# Nanobody swaps against a DUF3291 domain-containing protein

The target is a DUF3291 domain-containing protein from a Bryobacteraceae bacterium.

Target sequence: MFVSITRLRLRSLLFLPAFLLLNQRCLKQLRSSPGFVRGGELLDKGLTFWTVTLWTSEREMKSFRGADAHSEAMKLLPEWCNEAAIAHWQQDESDLPTWPEAHRKLNETGRLSRVNRPGQNHTARRFREPSSASWRASSFTAS

Starting nanobody, numbered sequentially along the chain: QVQLQESGGGLVQPGGSLRLSCAASGTISSIDPMGWYRQAPGKERELVASILGNDRTAYAESVEGRFTISRDNVKNTLYLQMNSLKPEDTAMYYCRDLLTGSWGQGTQVTVSS

Backbone model:
């Protein structure tokens, strides 16, 4: 199984209305994407958003990333975010990693994505631990 | 802690209008982002409109031009004006404080001939 995680932080509340609707469009695209197995999202404190997706292949994840709503997101998020990072790995199990495990992977092998106005944590590769209080993990399966 | 309560749902014919209200029992910051979600039977809850302050709005494509979100910070109330209603708009409608994640209890909207 191929795992992809993304961690984003919006630099301002001004972008939140448009971000939430764009994210919803990306989730619709995700659920119908070939090779998508399951995923989860975390709406963390401080305008921080985590996404984890599980795929049958890296190729299928890359096809999703470059298409439709997600392609639009890749054009907009550099302006909206002051923190953006990704990590990828292979695993044998079909269960999603926990949020602490996703955070650990991000620290170990994460890559920074380009943002137009990086914050201090972004340039320093500092990733705040996911909050354990009032977590809203959502699970998604292929439609 | 903000408590949210929706009202204004009901049965309406296609092409009709309804205005939903969401009363907050605590003080909502004028900058708190608020949203209206809907959930049709057997479907996931989806965001249809969001607002930051009184004028920064965004809409799902399926409702743009037909629905209008607004807020009255004096009355501590969020509104959704729904015009040109279609059977596809039939759902339970929820308001939400998008910063805290708090949900209302929902109000049913049914569009049927």
């Amino acid at each position: 199984m191929f795992v992809s995680i993304t961690r984003l932080r919006l630099r301002s509340l001004l972008f939140l209305p448009a971000f939430l609707l764009l994210n919803q469009r990306c989730l619709k695209q995700l659920r119908s994407s070939p090779g998508f197995v399951r995923g989860g999202e975390l709406l963390d404190k401080g305008l921080t958003f985590w996404t984890v997706t599980l795929w049958t292949s890296e190729r299928e994840m890359k096809s999703f990333r470059g298409a439709d709503a997600h392609s639009e997101a890749m054009k907009l998020l550099p302006e909206w975010c002051n923190e953006a990072a990704i990590a990828h790995w292979q695993q044998d199990e079909s269960d999603l990693p926990t949020w602490p495990e996703a955070h650990r992977k991000l620290n170990e092998t994460g890559r920074l994505s380009r943002v137009n106005r990086p914050g201090q944590n972004h340039t320093a590769r500092r990733f705040r631990e996911p909050s354990s209080a009032s977590w809203r993990a959502s699970s998604f399966t292929a439609s | 802690q903000v408590q949210l309560q929706e009202s204004g749902g009901g049965l309406v014919q296609p092409g009709g209008s309804l205005r939903l209200s969401c009363a907050a029992s605590g003080t909502i910051s004028s900058i708190d982002p608020m949203g209206w979600y809907r959930q049709a039977p057997g479907k996931e809850r989806e965001l249809v409109a969001s607002i930051l302050g009184n004028d920064r709005t965004a809409y799902a494509e399926s409702v743009e031009g037909r629905f209008t979100i607004s807020r009255d910070n004096v009355k501590n109330t969020l509104y959704l004006q729904m015009n040109s209603l279609k059977p596809e708009d039939t759902a339970m409608y929820y308001c939400r404080d998008l910063l805290t994640g708090s949900w209302g209890q929902g109000t049913q909207v049914t569009v049927s001939s």

All structures and outcomes here are computed predictions, and none has been measured in an experiment.

## Ile31 to Phe

Q: The binder's Ile31, in CDR1, has no lasting contact with the target. What does swapping it for Phe do?

A: Predicted affinity is essentially unchanged, and the starting design remains the running best. Phe31 finds no steady partner either, which probably explains the tolerance. Elsewhere, binder Arg56 gains a hydrogen bond to the backbone of target Leu14.

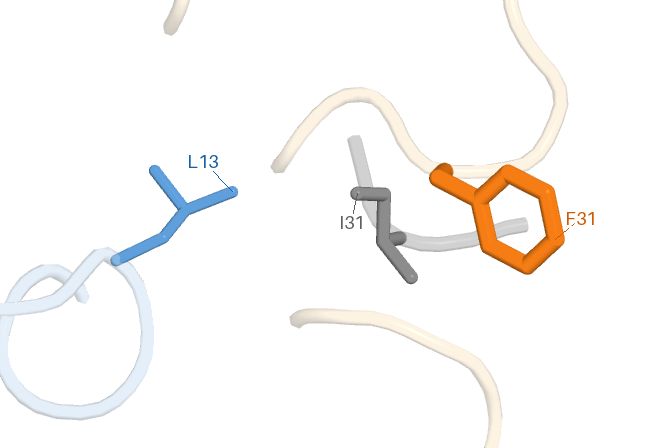
Ile31 to Phe near target Leu13, with the old side chain gray, the new one orange and target residues blue. Each close-up shows one of several predicted models, with close polar atoms joined by dashes; the text counts only contacts that most of the models share.

## Ile51 to Phe

Q: In CDR2, binder Ile51 only grazes target Pro17. How does a mutant with Phe here compare?

A: Its predicted affinity is much lower, and it has no reliable modelled pose. So marginal a contact does not explain the loss, though the ring may disturb the nanobody's own packing.

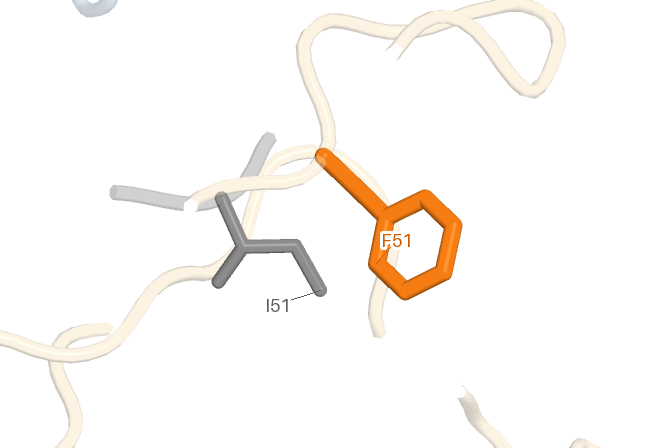
Ile51 to Phe, with no target residue near enough to draw.

## Arg56 to Tyr

Q: The binder's Arg56, also in CDR2, rests against target Leu14. What happens with Tyr?

A: The swap is expected to reduce affinity. The complex cannot be placed with confidence. Perhaps the flexible stem of Arg fits against Leu14 in a way that a rigid ring cannot.

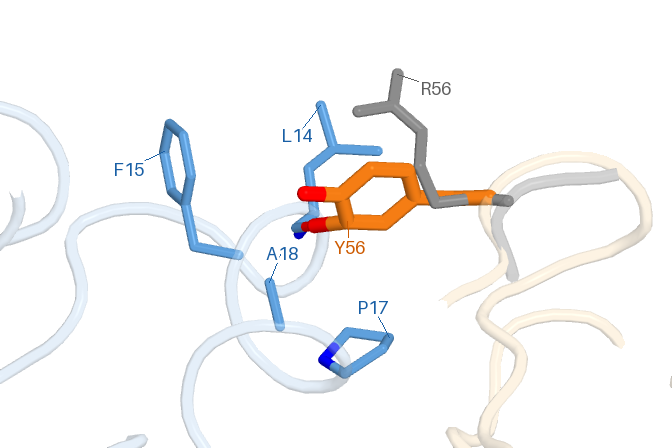
Arg56 to Tyr beside target Leu14, Phe15, Pro17 and Ala18.

## Leu52 to Met and Gly101 to Asp

Q: Binder Leu52 in CDR2 covers target Leu13, Leu14 and Pro17, while Gly101 in CDR3 brushes target Arg136. What follows from swapping them for Met and Asp?

A: Predicted affinity is lower, with no dependable pose. Floppier Met may fit the hydrophobic patch less well, or Asp may restrict a backbone that needs glycine's freedom. The two effects cannot be separated.

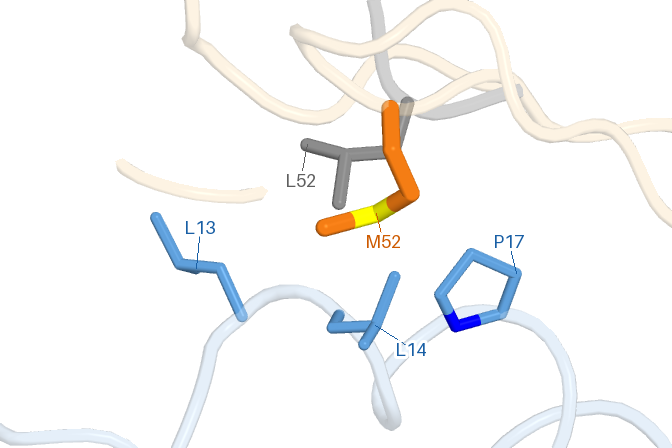
Leu52 to Met beside target Leu13, Leu14 and Pro17.

## Leu52 to Ile

Q: What if binder Leu52, lying on target Leu13, Leu14 and Pro17, becomes its isomer Ile?

A: This is expected to reduce affinity, and the binding geometry is left uncertain. Ile is just as hydrophobic but branches nearer the backbone, so shape probably matters on this patch.

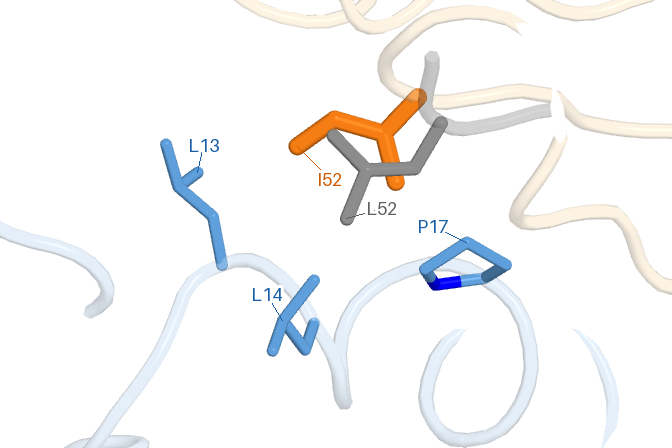
Leu52 to Ile beside target Leu13, Leu14 and Pro17.

## Ala58 to Gln

Q: The methyl group of binder Ala58, in CDR2, sits against target Pro17. How does Gln fare there?

A: Predicted affinity is far lower. No trustworthy pose emerges, and a likely reason is that a long polar side chain has no room so close to the target helix.

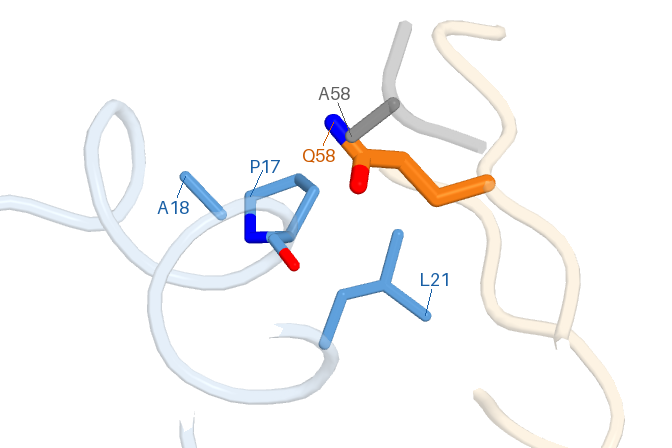
Ala58 to Gln beside target Pro17, Ala18 and Leu21.

## Ile31 to Phe and Ser50 to Phe

Q: Binder Ile31 has no steady target partner, whereas Ser50 in CDR2 touches target Pro17. What if both become Phe?

A: The pair is expected to reduce affinity, and the model settles on no clear pose. Since Phe31 alone makes little difference, Phe50 is the likely cause, probably by crowding the helix at Pro17.

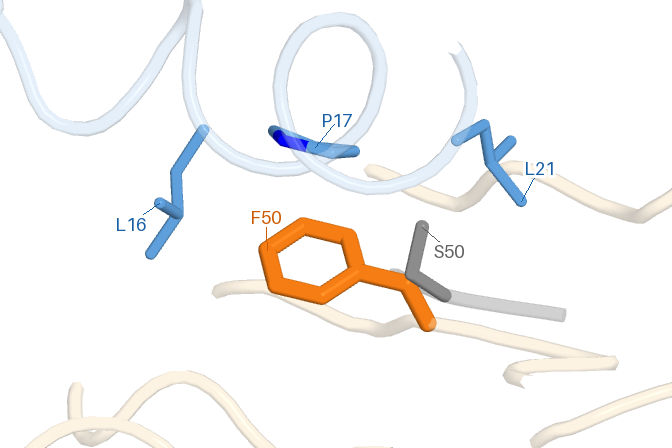
Ser50 to Phe beside target Leu16, Pro17 and Leu21.

## Ala58 to Val

Q: Binder Ala58 meets target Pro17. What is the effect of swapping it for Val, which is also nonpolar?

A: Predicted affinity is much lower, again without a reliable pose. Polar Gln and nonpolar Val both do badly, which suggests that size is the constraint at this position.

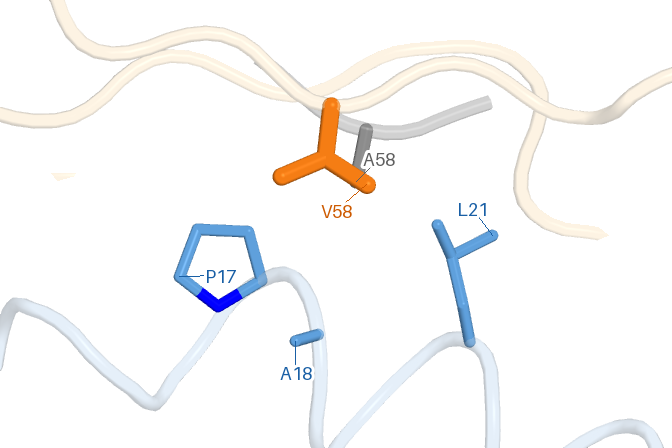
Ala58 to Val beside target Pro17, Ala18 and Leu21.

## Leu99 to Tyr

Q: In CDR3, binder Leu99 makes only glancing contact with target Leu13. What does Tyr do in its place?

A: Tyr is expected to reduce affinity. The pose is uncertain, and the faint original contact offers little explanation. A larger, more polar side chain may suit this hydrophobic spot poorly.

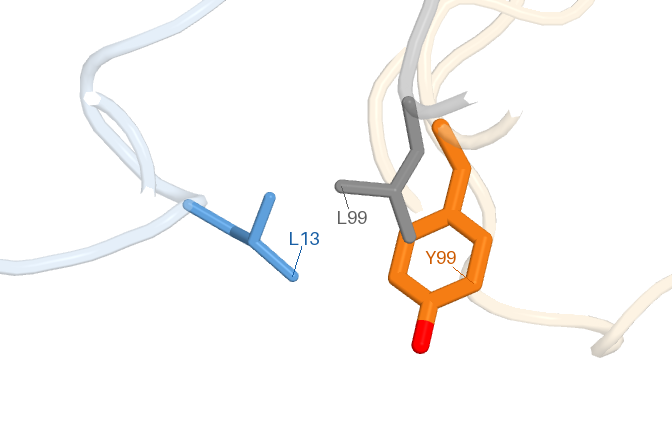
Leu99 to Tyr near target Leu13, with the mutant laid onto the earlier design's pose.

## Leu52 to Ser and Gly101 to Asn

Q: Binder Leu52 contacts target Leu13, Leu14 and Pro17, and Gly101 just reaches target Arg136. How does a mutant with Ser52 and Asn101 compare?

A: Predicted affinity is far lower, and no convincing pose is found. Small, polar Ser would plausibly leave the hydrophobic patch uncovered, although Asn101 may share responsibility.

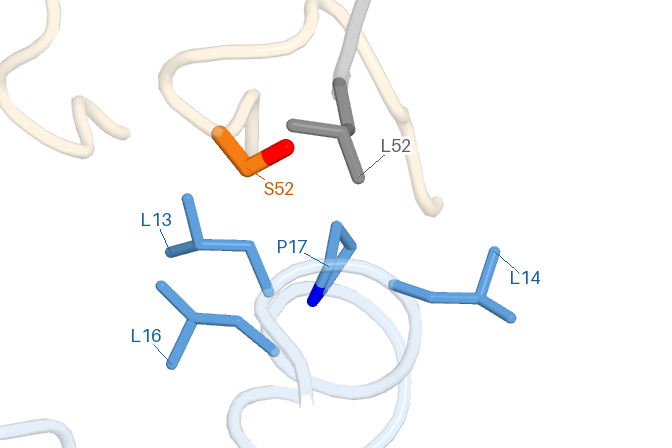
Leu52 to Ser beside target Leu13, Leu14, Leu16 and Pro17.

## Thr100 to Glu

Q: Binder Thr100, in CDR3, holds no steady contact with the target. What comes of swapping it for Glu?

A: Predicted affinity is higher, and this mutant becomes the running best. Glu100 forms a salt bridge with target Arg136. That probably helps because the starting design brings a like charge, binder Arg96, close to the same residue.

Other contacts shift too. Binder Glu44 now leans on target Arg31, while binder Glu46 loses its salt bridge to target Lys28 and binder Ser50 comes away from target Pro17.

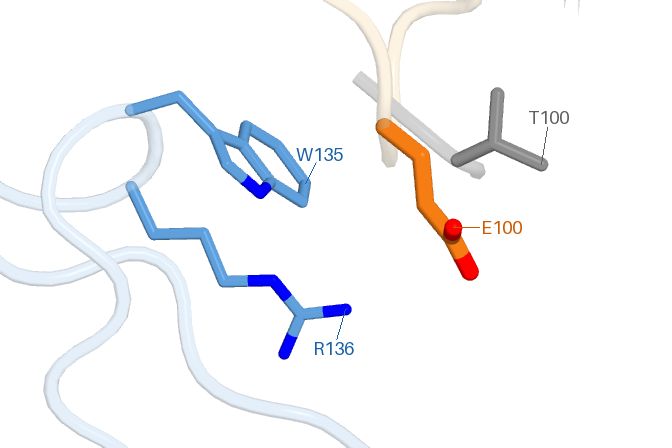
Thr100 to Glu beside target Trp135 and Arg136.

## Leu52 to Phe and Leu98 to Phe

Q: In the running best, binder Leu52 touches target Leu13 and Leu14, and Leu98 in CDR3 lies against target Leu20. What happens when both become Phe?

A: Together the swaps are expected to enhance affinity, and both are carried forward with Glu100. Phe52 spans Leu13, Leu14 and Pro17, while Phe98 stays on Leu20. A broad ring may cover the patch at position 52 better, but neither swap is tested alone.

Binder Ser50 returns to target Pro17 and adds a hydrogen bond to its backbone, and binder Glu46 regains its bridge to target Lys28. Binder Glu44 no longer leans on target Arg31, and the bridge from Glu100 to target Arg136 is lost.

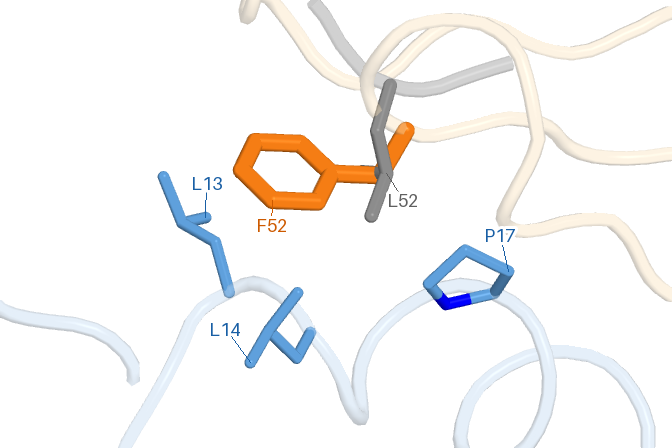
Leu52 to Phe beside target Leu13, Leu14 and Pro17.

## Phe98 to Ile

Q: Binder Phe98 now rests on target Leu20. How does Ile compare?

A: Predicted affinity is higher with Ile, making this mutant the running best. Ile98 keeps the Leu20 contact, and neighbouring binder Leu99 gains one with target Leu16. The more compact side chain may let CDR3 settle closer to the helix.

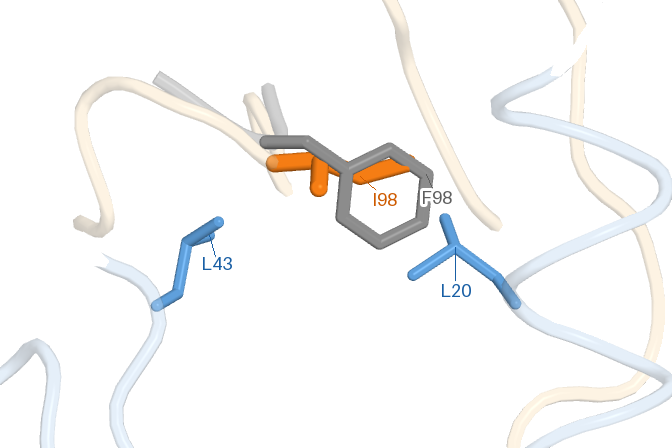
Phe98 to Ile beside target Leu20 and Leu43.

## Ser50 to Gln

Q: Binder Ser50 sits against target Pro17 and hydrogen-bonds to its backbone. What does a swap to Gln bring?

A: It is expected to reduce affinity sharply, and the pose becomes unreliable. Gln can also donate hydrogen bonds but is probably too long for the gap, consistent with the earlier Phe50 result.

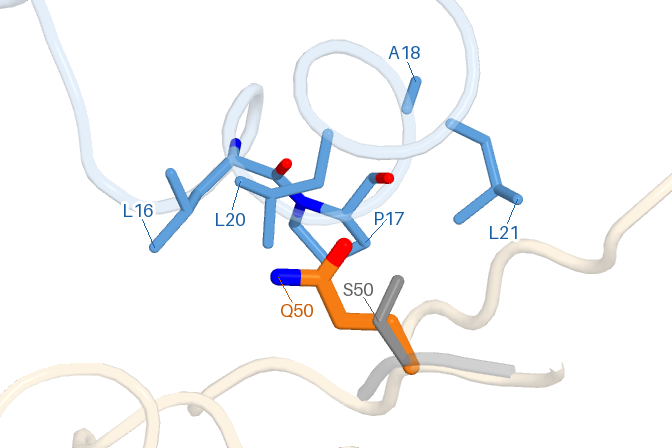
Ser50 to Gln beside target Leu16, Pro17, Ala18, Leu20 and Leu21, with the mutant laid onto the earlier design's pose.

## Arg96 to Ile

Q: Binder Arg96, in CDR3, skims target Trp135 in the running best. What is the effect of Ile here?

A: Predicted affinity is much lower, with no well-defined pose. The slight target contact does not account for this, and Arg96 may instead help to hold CDR3 in shape.

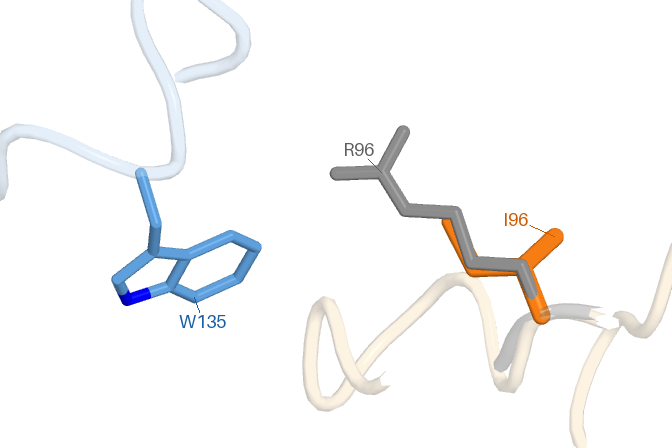
Arg96 to Ile near target Trp135, with the mutant laid onto the earlier design's pose.

## Ile51 to Thr

Q: Binder Ile51 still only brushes target Pro17. What if it becomes Thr?

A: Predicted affinity stays about level, and the running best is retained. Thr51 makes the same faint contact. Like Ile, it branches next to the backbone, so it may fit where bulky Phe does not.

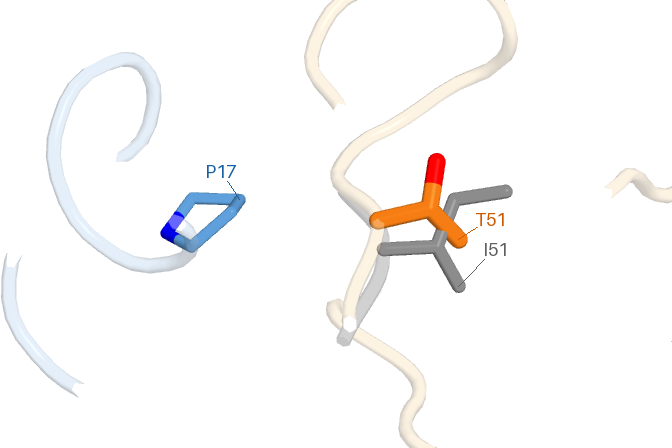
Ile51 to Thr near target Pro17.

## The final design

The best design overall carries Leu52 to Phe, Leu98 to Ile (by way of Phe) and Thr100 to Glu. Its predicted affinity is far higher than that of the starting nanobody, and its interface is modelled with confidence.

Final sequence: QVQLQESGGGLVQPGGSLRLSCAASGTISSIDPMGWYRQAPGKERELVASIFGNDRTAYAESVEGRFTISRDNVKNTLYLQMNSLKPEDTAMYYCRDILEGSWGQGTQVTVSS

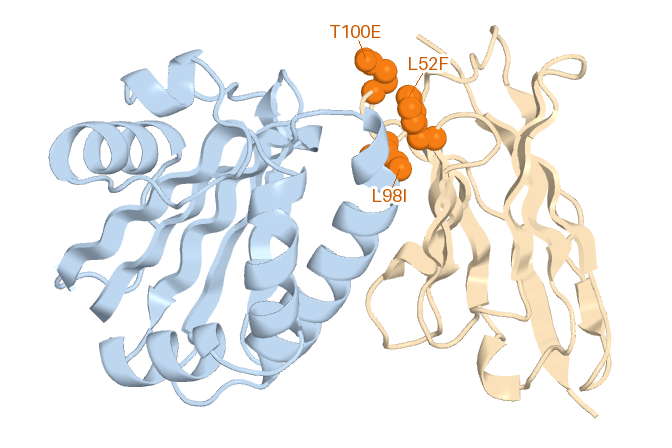
The whole final complex, with the target pale blue, the binder pale orange and side chains that differ from the start as orange spheres.

## What this target wants from a binder

The predictions favor hydrophobic cover for the target's helical surface from Leu13 to Leu21. Binder Phe52 lies across Leu13, Leu14 and Pro17, with Arg56 on Leu14 and Pro33 on Leu16. At Leu20, aliphatic Ile98 is preferred to Phe. Binder Leu99 contacts target Leu16 and Leu43 and makes a backbone hydrogen bond to Arg136.

Around target Pro17, they favor small side chains: binder Ser50 for its hydrogen bond, and Ala58, which also touches target Leu21.

The framework contributes as well, though no mutant probes it. Binder Leu47 covers target Leu20 and Leu21 and makes a backbone hydrogen bond to Gln24, while binder Glu44 and Glu46 pair with target Arg31 and Lys28. In CDR3, Glu is favored over Thr at position 100, although its bridge to target Arg136 is absent from the final model.

In the binder, the predictions argue against larger residues at 50 and 58, Phe at 51, Ile at 52, Tyr at 56 or 99, and Ile at 96. Met or Ser at 52 and Asp or Asn at 101 are disfavored only as the pairs tried. Phe31 and Thr51 appear tolerated but offer no predicted gain.